Q: The target is an HTH tetR-type domain-containing protein from Actinomycetes.

Target sequence: MPKRVDHQERRTRIADALMRVAAQHGLEAVSLRHVATEAGVSAGMVQHYFRTKDEMMTFAMEAVKDRNETRITAAIEALGPAPEPRDLLRTFLVTLLPLGDESRADGRVALAFLAYRAVRPAASPGLRDETAQMVSFMASLLPGNDEAGAAGLLALMEGLGLYLLGGQYTDEQALAALDAQLSRLFGR

Starting minibinder: SRERRRERIAEILREILEEEGFPEEQIDVLVDFLSEFLRRGSKIALFLFFLLLLNFSRDYKKILSRFFEATKDIDDDNLDEFKDYLSSFL

A model of the two together, with the target as the first chain:
Amino acid sequence: MPKRVDHQERRTRIADALMRVAAQHGLEAVSLRHVATEAGVSAGMVQHYFRTKDEMMTFAMEAVKDRNETRITAAIEALGPAPEPRDLLRTFLVTLLPLGDESRADGRVALAFLAYRAVRPAASPGLRDETAQMVSFMASLLPGNDEAGAAGLLALMEGLGLYLLGGQYTDEQALAALDAQLSRLFGR
Amino acid sequence: SRERRRERIAEILREILEEEGFPEEQIDVLVDFLSEFLRRGSKIALFLFFLLLLNFSRDYKKILSRFFEATKDIDDDNLDEFKDYLSSFL
């Protein structure tokens, strides 16, 4: 079994290196050469597991999604059973914002992936469906199942993430903007 | 057919939620996310289903256990993935 263990271990090491390159140096730095250097393996070895930049970027974004799911689940479980819809929604959105060092690194990968996809519209059908599911989820937590309010709130969260990563907003400014919009949607 | 089988799976969840006293609006959205997952295998639909169930019920593990038992004899690849994912939270 050593051969199979080595293959899985190499794939994981290369994947972790890919994530470090994307987080530190952004989208344009994700290449077979840079990932190979970071992982301490040959470029041919990287290409054995990831044949294209598209495959590497897709893998990176799936890893970010998995980490986000873990963080969100833990944060919502900490609220206790059957949390108020506003508390769940706020916790969900705050956990996705790049407010800590690890969340910022993942946020940079997500932003790079979004920018990469924006110039390749043929790769957009899955994103449209995922966005619609997210809007429906958020609307179900808003008074009156407000789909337009949910769509606006999702766009606000993404814009706040952009300004946090760019340094235009402090954590406090981003949270204040989010909370002001939640107050409007819930009629506080 | 696959479509008919998946409609039966969704109806089983609806019946369990009705018996547990969920409001109709909560039942509809949970069943909608399950149906979307069964149709497309969308991982985000599955995750969002779980978050909604956490929000709606203090006893979500009971709901999941009832659903798993009620569907134990149904052979469906997307249902199996649903159960594998959610079992990690039981």
């Amino acid at each position: 079994m050593p051969k199979r263990v080595d293959h899985q271990e190499r794939r994981t090491r290369i994947a972790d290196a890919l994530m470090r390159v994307a987080a530190q140096h952004g989208l344009e730095a994700v290449s077979l050469r840079h990932v190979a250097t970071e992982a301490g393996v040959s470029a041919g070895m990287v290409q054995h597991y990831f044949r294209t930049k598209d495959e590497m970027m897709t893998f990176a974004m799936e890893a970010v999604k998995d980490r986000n799911e873990t963080r969100i689940t833990a944060a919502i479980e900490a609220l206790g059973p059957a949390p108020e819809p506003r508390d769940l929604l706020r916790t969900f959105l705050v956990t996705l914002l790049p407010l800590g060092d690890e969340s910022r690194a993942d946020g940079r990968v997500a932003l790079a992936f979004l920018a990469y996809r924006a110039v390749r519209p043929a790769a957009s059908p899955g994103l449209r469906d995922e966005t619609a599911q997210m809007v429906s989820f958020m609307a179900s937590l808003l008074p009156g199942n407000d789909e337009a309010g949910a769509a606006g709130l999702l766009a606000l969260m993404e814009g706040l993430g952009l300004y946090l990563l760019g340094g235009q907003y402090t954590d406090e400014q981003a949270l204040a903007a989010l909370d002001a919009q939640l107050s409007r949607l819930f009629g506080r | 057919s696959r479509e008919r089988r998946r409609e039966r799976i969704a109806e089983i969840l609806r019946e369990i939620l009705e018996e547990e006293g969920f409001p109709e609006e909560q039942i509809d959205v949970l069943v909608d996310f399950l149906s979307e997952f069964l149709r497309r295998g969308s991982k985000i639909a599955l995750f969002l289903f779980f978050l909604l169930l956490l929000n709606f019920s203090r006893d979500y593990k009971k709901i999941l256990s009832r659903f798993f038992e009620a569907t134990k004899d149904i052979d469906d690849d997307n249902l199996d993935e649903f159960k594998d994912y959610l079992s990690s939270f039981l």

A: All structures and binding changes here are computed, and none is confirmed by measurement.

Q: Is the variant with A45T and R58E a stronger binder than the starting design?

A: Yes, it is predicted to be stronger and becomes the baseline. In the binder's third helix, Ala45 makes a backbone hydrogen bond to target Gln133, whereas Thr45 only grazes it. Loop position 58 reverses charge but still rests on target Pro81. Binder Leu48 gains target Met134, while binder Glu36 and Ser42 lose hydrogen bonds to Gln133. These contacts offer no clear explanation, and neither swap is isolated.

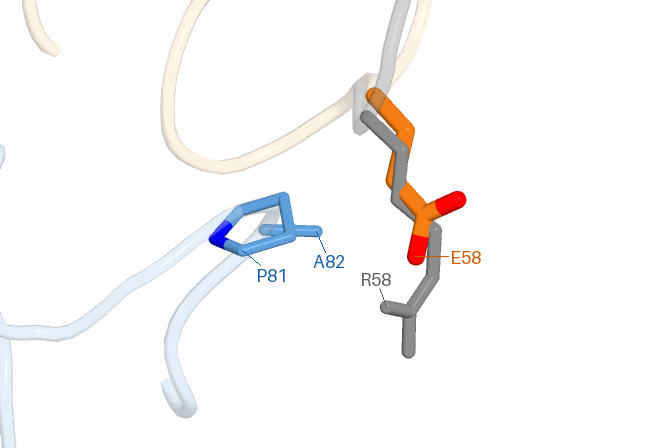
R58E beside target Pro81 and Ala82, with the old side chain gray, the new one orange and target residues blue. Dashes in these pictures mark polar contacts in a single prediction; the description keeps to bonds found in a majority of the models.

Q: Does N55Q disrupt association with the target?

A: No, it is predicted to promote association and joins the baseline. Asn55, late in the third helix, packs against target Leu88. Gln55 keeps that, reaches target Pro85 and Leu141, and hydrogen-bonds to the backbone of target Pro83. Its extra methylene probably lets it cover nonpolar surface while placing its amide at the loop. Binder Thr45 also gains a hydrogen bond to target Gln133.

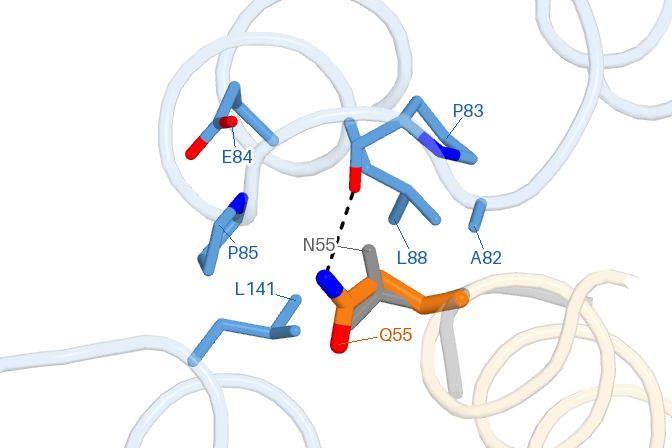
N55Q among target Pro83, Pro85, Leu88 and Leu141.

Q: Should L48H and Q55Y go into affinity maturation?

A: No, together they seem to undermine predicted binding severely. Leu48 sits against target Phe92, Gln133, Met134 and Phe137. His48 adds a hydrogen bond to Gln133 but loses Phe92, while Tyr55 retains glutamine's contacts, including the backbone bond. A polar ring in a greasy pocket or extra bulk at 55 could be responsible.

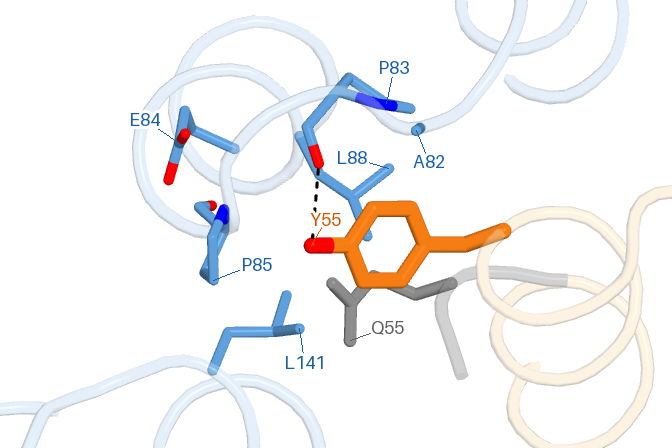
Q55Y near target Pro83, Pro85, Leu88 and Leu141.

Q: Does the T45A and F89D variant bind more strongly than the baseline?

A: No, it is predicted to be about equivalent, so the baseline stays. Ala45 hydrogen-bonds to target Gln133 through its backbone, and binder Ser42 regains a bond there, perhaps covering for the threonine. In the last helix, Phe89 only brushes target Thr73, and Asp89 lies near the like-charged target Glu77 with no evident net cost.

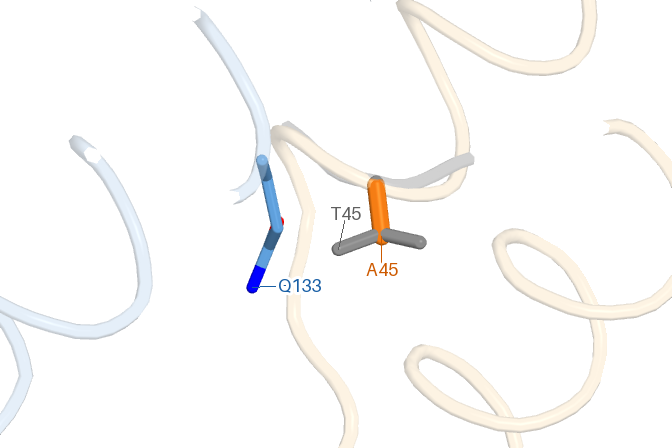
T45A beside target Gln133.

Q: Does L51K interfere with association?

A: Yes, it is predicted to disrupt association badly, and no reliable bound arrangement emerges. Leu51, in the middle of the third helix, nestles against target Ile76, Phe92 and Phe137. Lysine would probably have to bury its charge there without a partner.

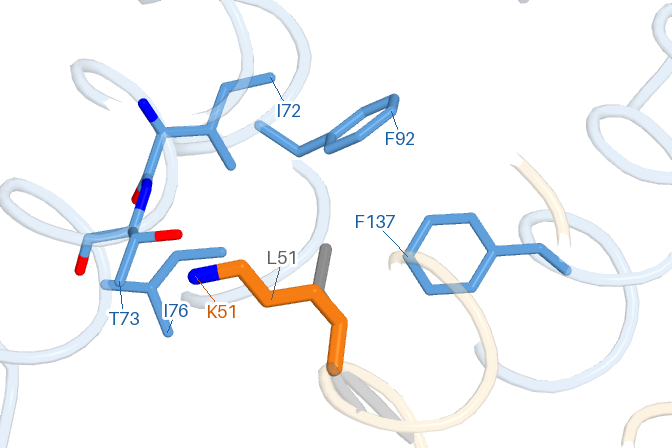
L51K laid onto the earlier design's pose, among target Ile72, Ile76, Phe92 and Phe137.

Q: Is E58W worth taking into affinity maturation?

A: No, it seems to undermine binding in the model. Glu58 and Trp58 both lie against target Pro81, so the large ring gains no new partner. A polar residue may suit this loop better, though the contacts don't settle it.

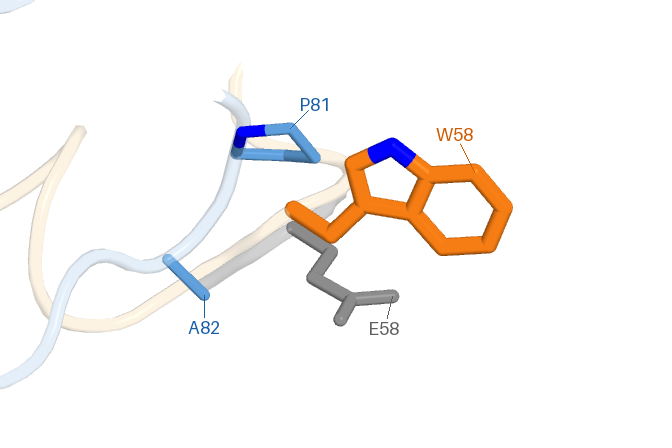
E58W next to target Pro81 and Ala82.

Q: Do S42A and K43Y make a stronger binder?

A: No, the prediction is weaker. Ser42, just before the third helix, has only a glancing contact with target Glu130, while Lys43 forms a salt bridge with target Asp66. Neither replacement holds a lasting contact. Losing the charge pair is the likelier cause, although the swaps are not separated.

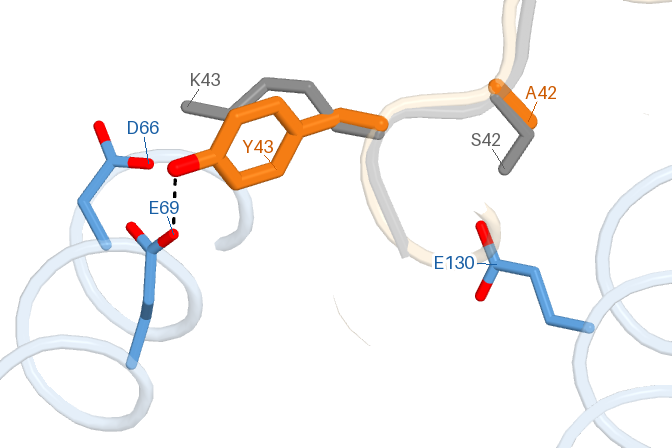
K43Y and S42A with target Asp66, Glu69 and Glu130.

Q: Do I44H and T45Y disrupt association?

A: No, predicted association is essentially unaffected, and the baseline stands. Ile44 packs against target Glu130 and Met134, whereas His44 merely skims target Glu69 and Met134. Tyr45 leans on target Gln133 without threonine's hydrogen bond. This end of the helix appears fairly tolerant.

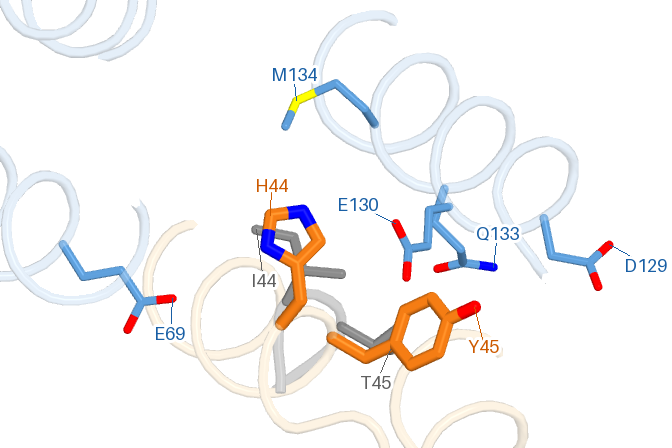
I44H and T45Y near target Glu69, Glu130, Gln133 and Met134.

Q: Should Q55F go forward for maturation?

A: No, it is predicted to undermine binding heavily. Phe55 touches target Pro83, Glu84, Pro85, Leu88 and Leu141, but cannot make glutamine's hydrogen bond to the Pro83 backbone. Binder Leu54 and Glu58 also lose their contacts with that loop. Since Tyr55 keeps the bond in another poor variant, ring bulk may matter as well.

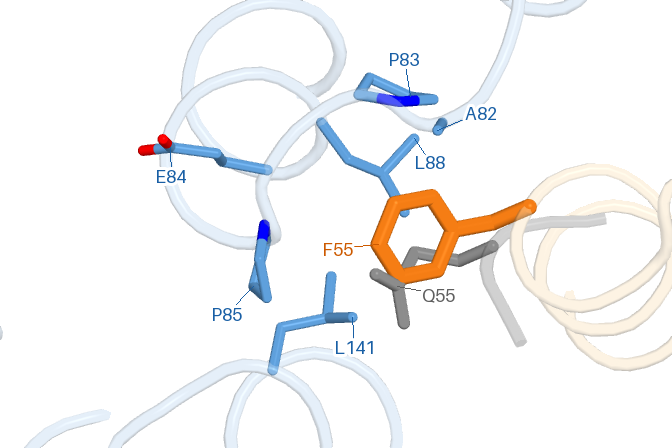
Q55F among target Pro83, Glu84, Pro85, Leu88 and Leu141.

Q: Is the L48V and Q55L variant a stronger binder than the baseline?

A: No, it is predicted to be far weaker, with no dependable bound structure. Valine shortens the side chain that reaches target Phe92 and Phe137, and leucine removes the amide that bonds to target Pro83. Either loss could contribute.

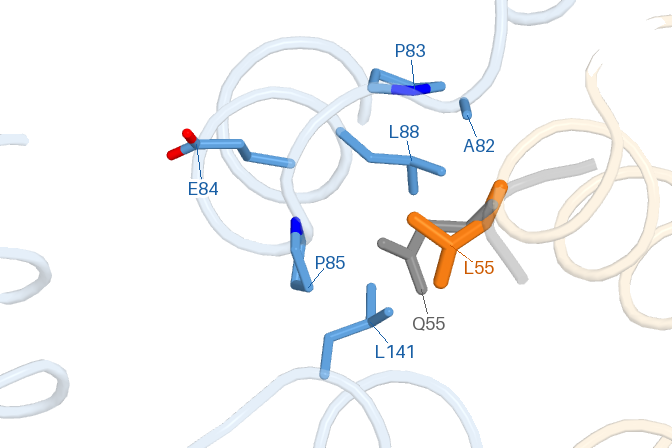
Q55L with target Pro83, Pro85, Leu88 and Leu141.

Q: Do L48W and E58T disturb association?

A: Yes, the model has it strongly disrupted. Trp48 keeps leucine's partners, but binder Leu51 loses target Phe92 and binder Ile44 loses target Met134. Thr58 touches target Ala82 instead of Pro81. Tryptophan may crowd its neighbours, though the loop swap could share the blame.

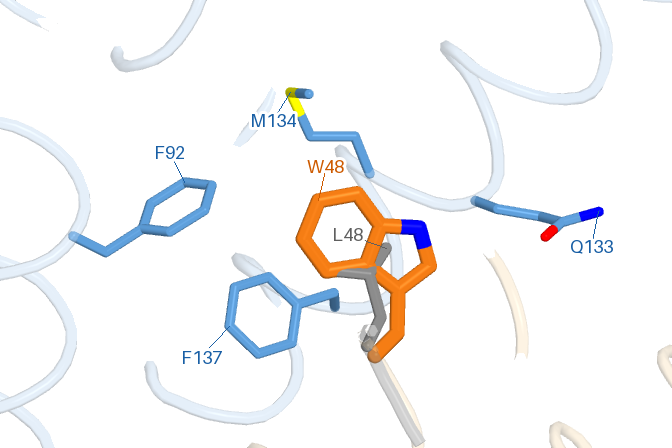
L48W against target Phe92, Gln133, Met134 and Phe137.

Q: Do R40I and E58Y belong in the maturation round?

A: No, they seem to reduce predicted binding. Arg40, in the second helix, forms a salt bridge with target Asp129, which Ile40 can only touch. Tyr58 adds target Ala82 to its Pro81 contact, and binder Thr45 loses its bond to target Gln133. The missing charge pair plausibly outweighs the added packing, though an aromatic residue at 58 may itself hurt.

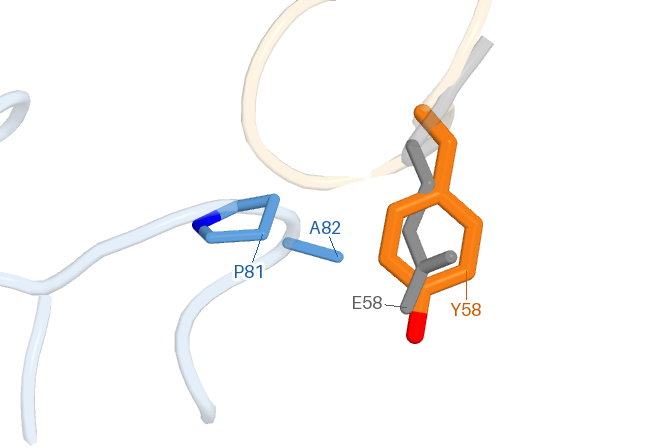
E58Y beside target Pro81 and Ala82.

Q: Does combining L48V with E58R give a stronger binder?

A: No, it is predicted to be much weaker, and the model finds no convincing placement. Arg58 rests on target Pro81 in the starting design, so it is compatible with docking. Val48 appears in both paired variants that lack a clear pose, suggesting that it fills leucine's pocket poorly, though it is never tried alone.

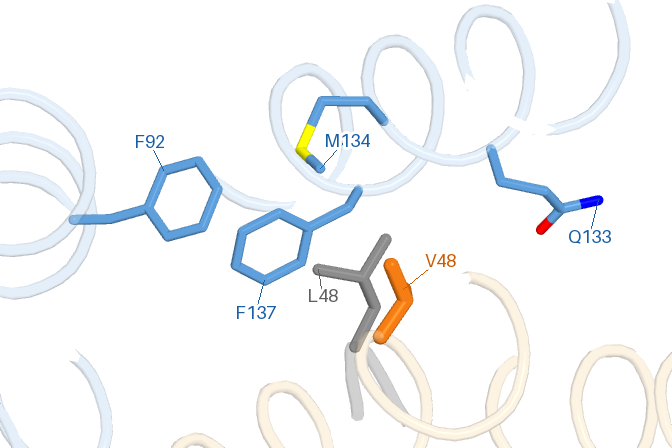
L48V with target Phe92, Gln133, Met134 and Phe137.

Q: Do T45A and L54Y disrupt association?

A: Yes, they are predicted to impair it. Leu54 touches target Pro83. Tyr54 spreads across target Ile76, Glu77, Gly80, Pro81 and Pro83, with hydrogen bonds to the backbones of Glu77 and Ala82. Meanwhile, Ala45 gives up threonine's bond to target Gln133, and binder Leu48 loses target Met134. The cause is unclear, but more contacts need not mean a better design.

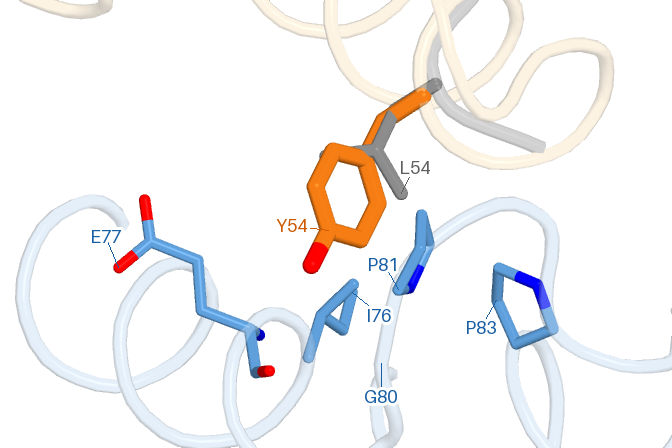
L54Y along target Ile76, Glu77, Gly80, Pro81 and Pro83.

Q: Should L48N enter affinity maturation?

A: No, it seems to weaken modelled binding. Asn48 keeps target Phe137 but loses leucine's contacts with target Phe92, Gln133 and Met134. A short polar side chain probably leaves this largely hydrophobic pocket underfilled.

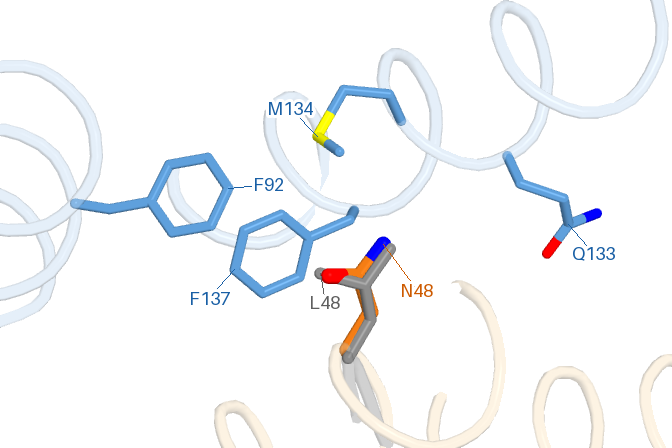
L48N facing target Phe92, Gln133, Met134 and Phe137.

Q: Is the F47M and L48Y variant a stronger binder than the baseline?

A: Yes, it is predicted to be stronger and becomes the new baseline. Flexible Met47 keeps phenylalanine's contacts with target Glu69 and Ile72 and adds Thr73. Tyr48 retains all of leucine's partners, perhaps filling the pocket well with a ring smaller than tryptophan's. Binder Leu54 gains target Pro81 and a backbone hydrogen bond with Ala82, although binder Ile44 loses target Glu130 and Met134. The credit belongs to the pair.

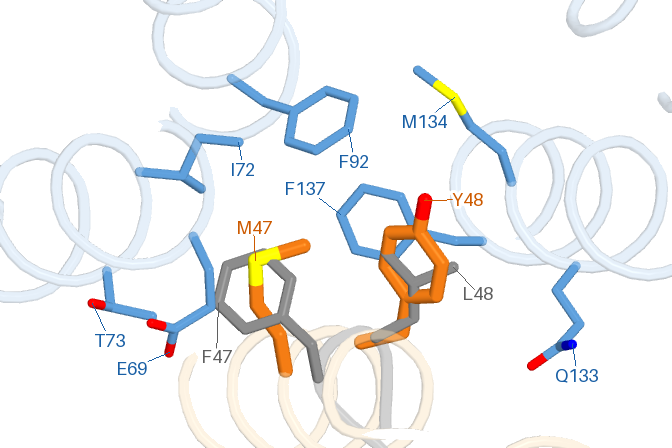
F47M and L48Y with target Glu69, Ile72, Thr73, Phe92, Gln133, Met134 and Phe137.

Q: Do K43R and F50H disrupt association?

A: Yes, association is predicted to suffer. In this baseline, Lys43 packs against target Glu69 and forms a salt bridge with it, and Arg43 does the same. Phe50 has no stable target partner, and His50 only flanks target Thr73 and Glu77. The contacts leave the decline unexplained.

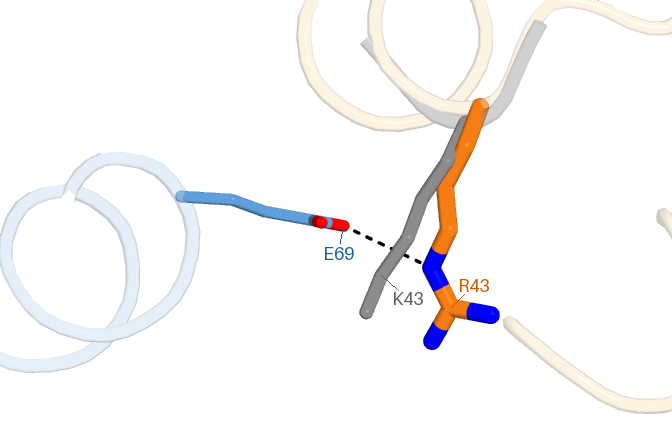
K43R beside target Glu69.

Q: Should F50H with L86I go into affinity maturation?

A: No, the pair seems to undermine predicted binding. His50 again just brushes target Thr73 and Glu77, and neither residue at 86, in the last helix, engages the target. Binder Met47 loses target Thr73, and binder Tyr85 loses its packing on target Glu69. F50H is common to both declines, so Phe50 may support the binder's own structure, though this swap is not isolated.

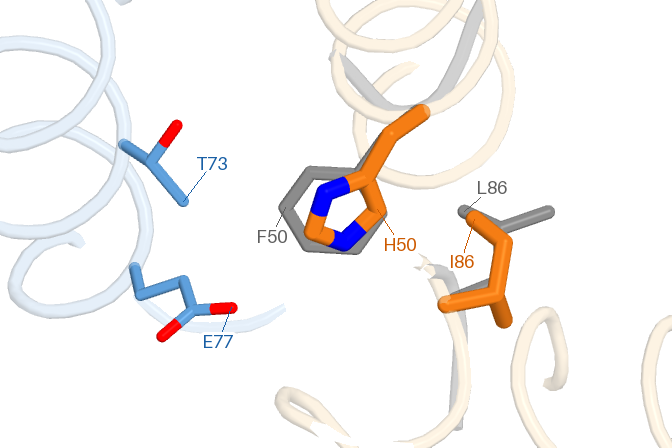
F50H and L86I with target Thr73 and Glu77.

Q: Which design is best overall?

A: The one carrying A45T, F47M, L48Y, N55Q and R58E. It is predicted to bind far better than the start, with a confidently modelled interface.

Final sequence: SRERRRERIAEILREILEEEGFPEEQIDVLVDFLSEFLRRGSKITLMYFFLLLLQFSEDYKKILSRFFEATKDIDDDNLDEFKDYLSSFL

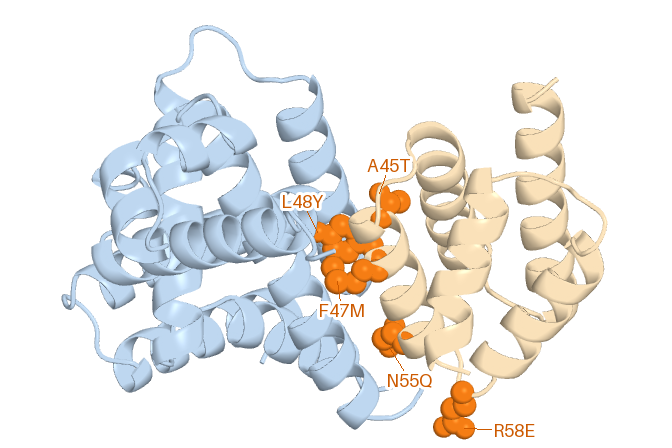
The final complex, with the target pale blue, the binder pale orange and side chains that differ from the start as orange spheres.

Q: What does this target want from a binder?

A: The predictions favor a helix that lays hydrophobic side chains against target Ile72, Ile76, Phe92, Phe137 and Leu141. Binder Met47, Tyr48, Leu51 and Leu52 form this core, with Phe33 also covering target Phe137. Position 48 does well with leucine, or with tyrosine alongside Met47.

At the target's proline-rich loop, they favor binder Gln55, which combines packing with a backbone hydrogen bond, supported by Leu54. Around the core, they favor positive residues at 40 and 43, facing target Asp129 and Asp66 or Glu69, and keeping Glu58 and Phe50. Positions 44, 45 and 89 look more forgiving.

The clearest things to avoid are lysine at 51, asparagine at 48, phenylalanine at 55 and tryptophan at 58. Valine, histidine or tryptophan at 48, tyrosine or leucine at 55, and histidine at 50 also look unfavorable, though that evidence comes only from paired swaps.